Researcher: The target is an RNA polymerase sigma-70 region 2 domain-containing protein from Planctomycetota.

Target sequence: MSAFSQAPKHEEFMALFVRHEPAIHSFLASLLANLDDAEVVMQETSMAMWKKFGQFETGTSFRNWAFQIARFEAMNFRRKRQRDRHFFSDELVRLLADDAAQHAAQLEEERRVLVHCVARLDPRDRGLLSGCYREGSTIKVYAERVGRTPNAVRKHLARIRTALSLCVRQILGLDGV

Starting minibinder: MKEEEAKKLKDEADDIAEKYFKRFFQFLSSGDSPESERKQVYAAHQFIKFGIILPERIERRARRR

A model of the two together, with the target as the first chain:
Amino acid sequence: MSAFSQAPKHEEFMALFVRHEPAIHSFLASLLANLDDAEVVMQETSMAMWKKFGQFETGTSFRNWAFQIARFEAMNFRRKRQRDRHFFSDELVRLLADDAAQHAAQLEEERRVLVHCVARLDPRDRGLLSGCYREGSTIKVYAERVGRTPNAVRKHLARIRTALSLCVRQILGLDGV
Amino acid sequence: MKEEEAKKLKDEADDIAEKYFKRFFQFLSSGDSPESERKQVYAAHQFIKFGIILPERIERRARRR
Repeated sequence: MSAFSQAPKHEEFMALFVRHEPAIHSFLASLLANLDDAEVVMQETSMAMWKKFGQFETGTSFRNWAFQIARFEAMNFRRKRQRDRHFFSDELVRLLADDAAQHAAQLEEERRVLVHCVARLDPRDRGLLSGCYREGSTIKVYAERVGRTPNAVRKHLARIRTALSLCVRQILGLDGV
Repeated sequence: MKEEEAKKLKDEADDIAEKYFKRFFQFLSSGDSPESERKQVYAAHQFIKFGIILPERIERRARRR
């Protein structure tokens, strides 16, 4: 029962944290209404993880341990703010938390595939995205500028979303699950 | 899960997917940095979950019951 085991804890924690940070951040952002809140809770989560790292049992899943802490911090944050309850239902949050615990995603592959699928859109569709999704723009503002109703623009965006979803689903092999 | 409940959850997921796709596109357009790329990865993942995976999961649960 030697006490020498504390010497490399800072390095061990940092190595594990850096490797798992993107997954923890994505998990938090799924549970919170916006990216700013996710950044705040990520900071709280990282601090809690550091303080509790002595309780982490070597040989078990660091990811699952981290997700337990992140879930607690996110739920506490949501409860205090109450605005987030109006954005995400409790049932949807439960499905998200369960999904994150069960599936490891190749996150960079997902980004590359989505970039690819966007690039395959015809110029009219890409032009609509650029006009509507530009910083400071809204569907209403864009629609007025180009002489369309907001509802017509929304329908056009929905068609683009459907095309992108089909493209992504096909390439990542998500059919039939 | 009842068909009415499934529709509400799918509508909620779709609204969230639209938000994350908008952010993905904005980050994709704003230039290259490690921070921007990390945000792109995040937004793409959320779009795929809310826009593709969860709606299919919700649909399957509604059909079984």

Modeller: All structures and all changes in binding discussed here are computational estimates, not measurements.

Researcher: Rate E37D, in the binder's second helix, as positive, negative or null for affinity.

Modeller: Null, the prediction says. E37 forms a salt bridge with target R111 but also sits near the like-charged target E108. The shorter aspartate hardly reaches either, so the loss and the relief may cancel. The starting design remains the running best.

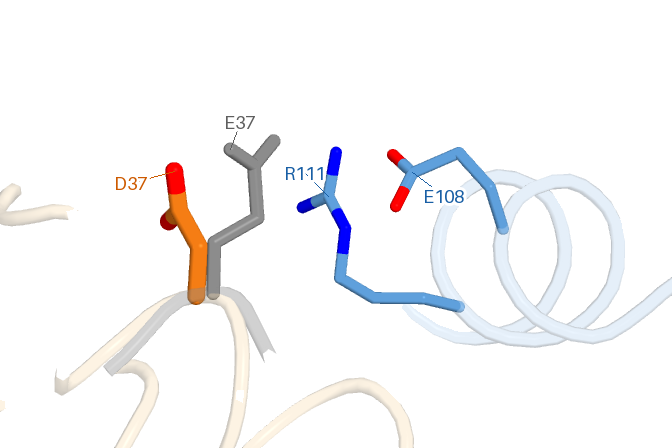
E37D beside target E108 and R111, with the old side chain gray, the new one orange and target residues blue. Throughout, dashed lines are the polar contacts of just the one model drawn; the text goes by what most predictions agree on, which may be fewer bonds.

Researcher: What is the net effect of combining F24S in the first helix with F47I and E56Y in the second?

Modeller: A large predicted loss, with no reliable placement of the binder. Before mutation, F24 and F47 both rest against target L114, while E56 only grazes target V177. Shrinking two aromatics plausibly hollows out the hydrophobic interface, though no single mutation can be blamed.

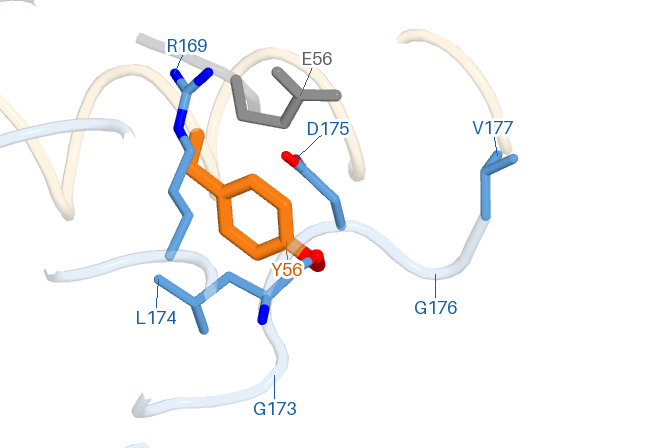
E56Y with target R169 and the stretch from G173 to V177.

Researcher: Is the Q40M variant a stronger or weaker binder than the running best?

Modeller: Neither; it is predicted to be on par. In the second helix, methionine still lies against target R111 but cannot keep glutamine's hydrogen bond to it. That bond seems dispensable.

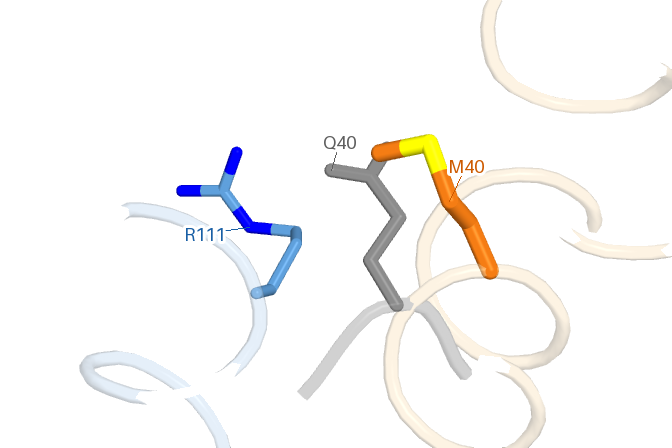
Q40M next to target R111.

Researcher: Would the binder bind better or worse after A17Q, F24M and H45L?

Modeller: Neither, it should be similar. Q17, in the first helix, adds hydrogen bonds to target R161 and S165, although binder E18 loses its salt bridge to R161. M24 holds target L114 but lets go of V115. L45, in the second helix, trades a hydrogen bond with target E110 for packing against R111. Gains and losses may balance.

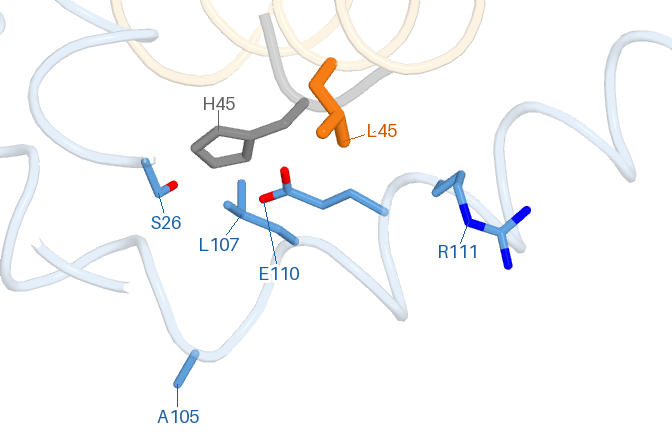
H45L among target S26, L107, E110 and R111.

Researcher: Is R60Y harmful or helpful to the complex?

Modeller: Neither; roughly neutral as modelled. Near the binder's C-terminus, R60 hydrogen-bonds to the backbone of target G176 and V177. Tyrosine finds no lasting contact, which suggests that holding the target's tail matters little.

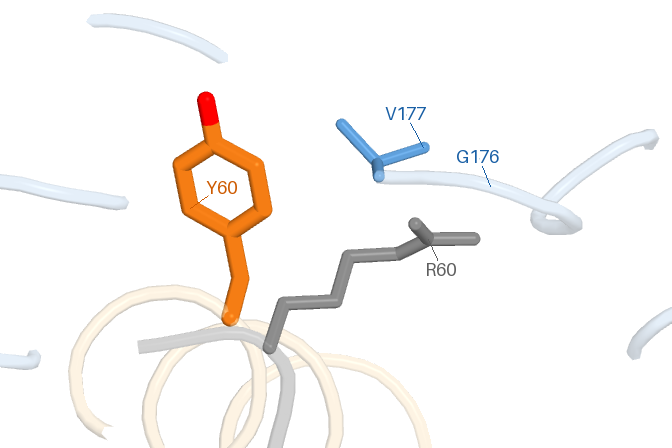
R60Y near target G176 and V177.

Researcher: Characterise the effect of F25Y on binding.

Modeller: Favourable: predicted binding improves, and this variant becomes the running best. The first-helix ring keeps its contacts with target V118, L129, S130 and Y133, and the added hydroxyl hydrogen-bonds to S130. The gain probably comes from reaching a polar partner without sacrificing aromatic packing.

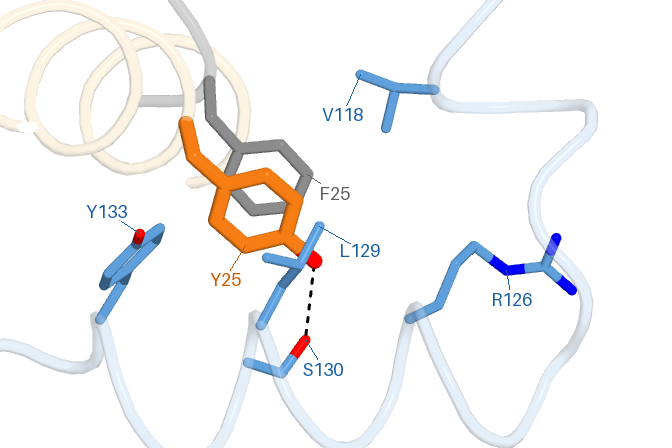
F25Y amid target V118, L129, S130 and Y133.

Researcher: Rate E12Q as positive, negative or null for affinity.

Modeller: Null, most likely, going by the prediction. In the first helix, glutamine keeps a hydrogen bond to target S89 but drops glutamate's contacts with that residue's backbone and with target L92. The charge appears unnecessary.

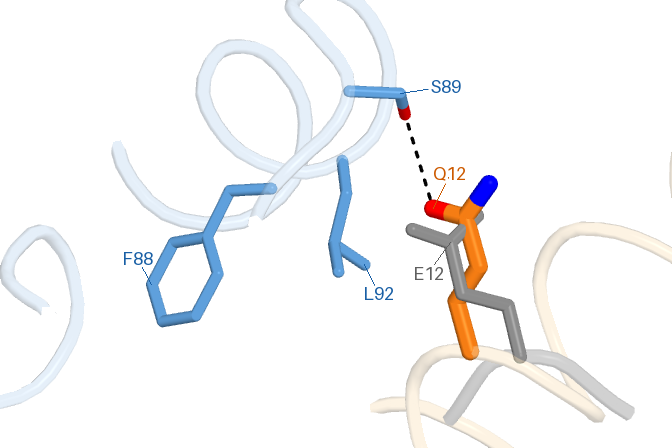
E12Q beside target F88, S89 and L92.

Researcher: What is the net effect of R57W?

Modeller: No net effect is expected. R57, late in the second helix, makes a salt bridge with target D99 and hydrogen bonds with Q102 and H103. Tryptophan instead leans on target E91, L92 and L95, while binder E12 loses its hold on target S89. New packing seems only to replace the lost polar contacts.

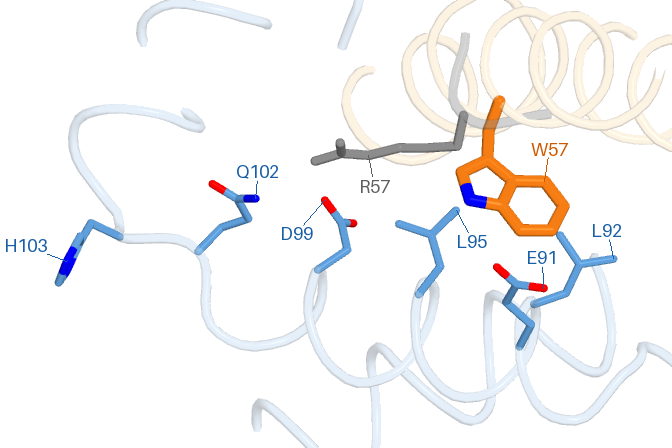
R57W with target E91, L92, L95, D99, Q102 and H103.

Researcher: Is the R61L variant stronger or weaker than the running best?

Modeller: About level, by prediction. One turn further along, R61 lies against target L95 and pairs with D99. Leucine only brushes L95, so this salt bridge also looks expendable.

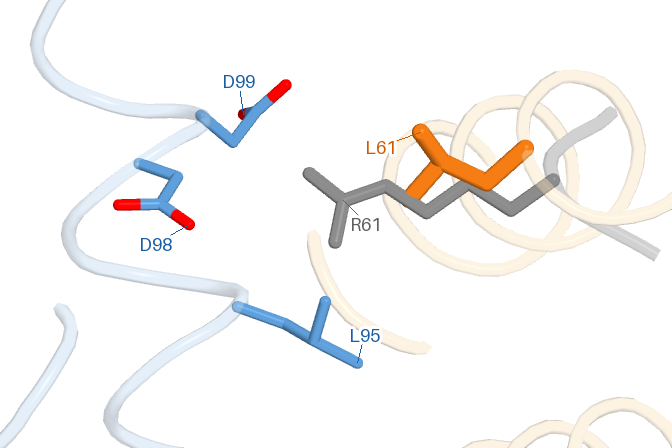
R61L near target L95, D98 and D99.

Researcher: Would the binder bind better or worse after E37D, Y42M and H45N, all in the second helix?

Modeller: Worse, the prediction suggests. Y42 covers target A29 and L35 and hydrogen-bonds to the backbone from L32 to N34; methionine gives up those bonds and touches H25 and L35. N45 bonds to target S26 in place of E110, and D37 has no stable partner. E37D alone looked neutral earlier, so suspicion falls on the other two.

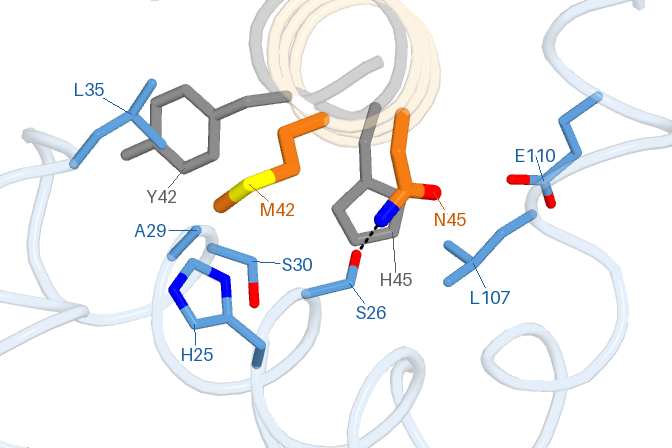
Y42M and H45N with target H25, S26, A29, L35, L107 and E110.

Researcher: Is the combination of A13K, Y25R and R61L harmful or helpful?

Modeller: Very harmful in the prediction, and the binder shifts position. R25 loses target V118 and the hydrogen bond to S130, reaching toward C132 and L157 instead. Neither K13, in the first helix, nor L61 holds a contact. R61L was tolerated alone and A13 scarcely met the target, so I suspect the charge placed in a largely hydrophobic pocket, though that mutation is not isolated.

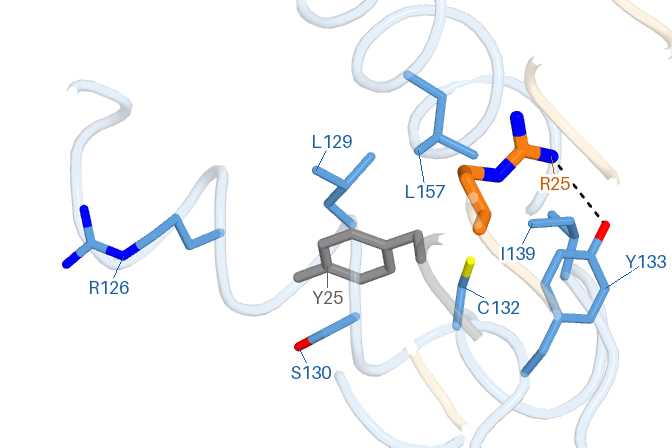
Y25R among target L129, S130, C132, Y133 and L157.

Researcher: Characterise the effect of Y20D, K49M and R61V.

Modeller: Neutral: predicted binding is essentially unaltered. In the first helix, D20 gives up tyrosine's packing on target F87 and F88. In the second, M49 moves from target S30 and L96 to D99 and A100, and V61 loses touch with the target. The contacts don't clearly explain why these losses cost so little.

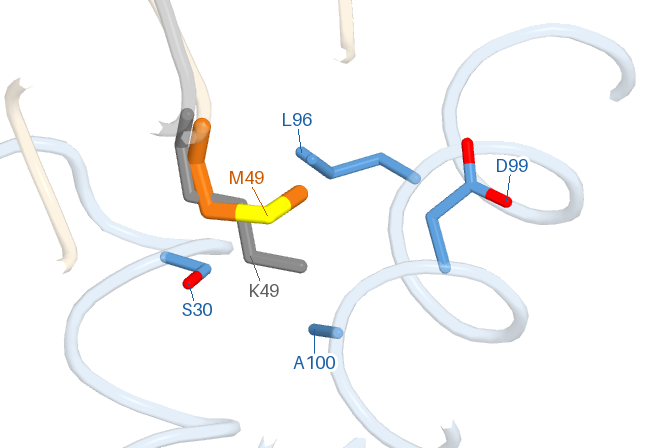
K49M with target S30, L96, D99 and A100.

Researcher: Rate E18T as positive, negative or null for affinity.

Modeller: Most likely null, as computed. In the running best, this first-helix glutamate simply rests against target R161. Threonine hydrogen-bonds to the same arginine, apparently an even exchange.

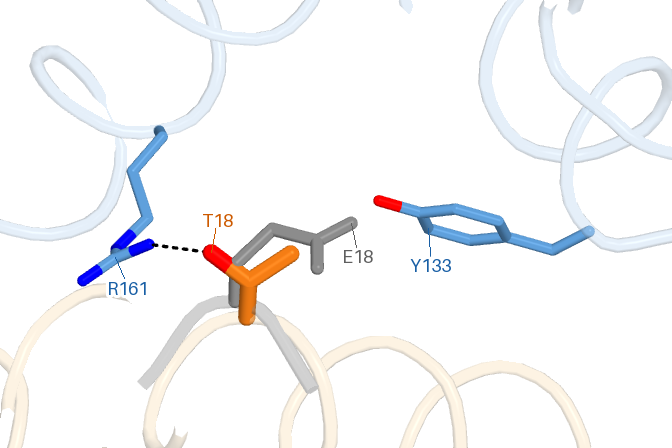
E18T beside target Y133 and R161.

Researcher: What is the net effect of Q40E, Y42L and H45S?

Modeller: A predicted net gain, making this the running best. E40 adds a salt bridge to target R111. L42 gives up tyrosine's backbone bonds but fits against target H25, S26, A29 and L35, while binder Y20 picks up contacts with target A29 and A33. The small S45 keeps the hydrogen bond to target E110. Charge pairing and a different fit may both help, but the credit cannot be divided.

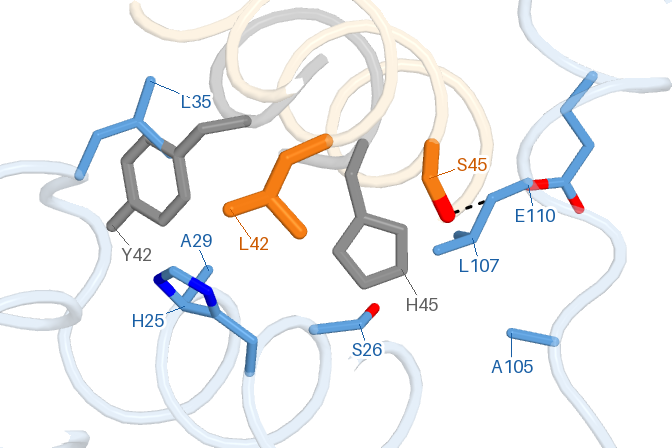
Y42L and H45S with target H25, S26, A29, L35, L107 and E110.

Researcher: Is the variant with K22F, A44M and I58F stronger or weaker than the running best?

Modeller: Much weaker, by prediction, with no trustworthy bound arrangement. Beforehand, K22 in the first helix touches target Y133, and A44 and I58 in the second touch target R111 and L95. All three replacements add bulk. Crowding at the small A44 is one possibility, but there are no new contacts to confirm it.

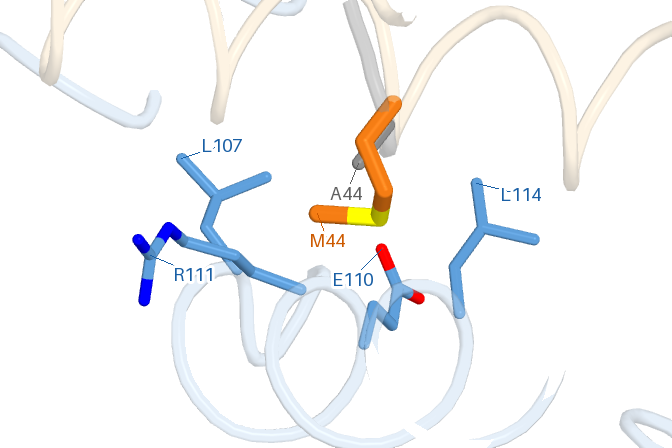
A44M near target L107, E110, R111 and L114.

Researcher: Which design is best overall?

Modeller: The one carrying F25Y, Q40E, Y42L and H45S. It is predicted to bind better than the start, with a confidently modelled interface.

Final sequence: MKEEEAKKLKDEADDIAEKYFKRFYQFLSSGDSPESERKEVLAASQFIKFGIILPERIERRARRR

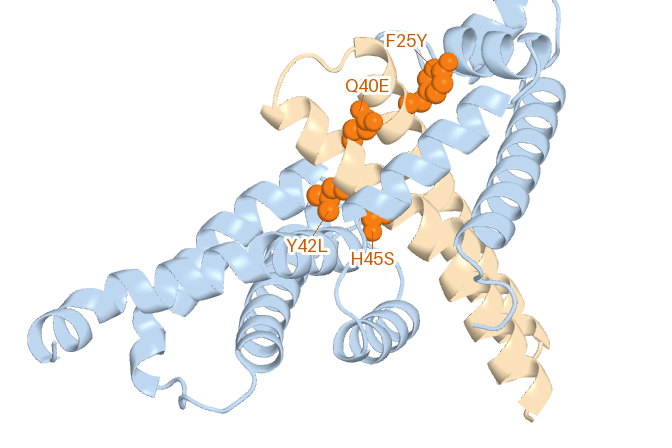
The final complex, with the target pale blue, the binder pale orange and side chains that differ from the start as orange spheres.

Researcher: What does this target want from a binder?

Modeller: The predictions favour a hydrophobic centre, with binder F21, F24 and F47 against target L114, and I48 and I52 against target V168. Binder position 25 does best as tyrosine, packing against target L129 and Y133 while bonding to S130, the clearest lesson from a single mutation. As a set, the predictions also favour an acid at 40 for target R111, leucine at 42 for target A29 and L35, and a small hydrogen-bonding residue at 45 for target E110.

Binder positions 12, 18, 37, 57, 60 and 61 each tolerate a substitution with no clear predicted gain. The things to avoid, all inferred from combined mutations, are shrinking F24 and F47 together, putting arginine at 25, pairing methionine at 42 with asparagine at 45, and adding bulk at 22, 44 and 58 at once.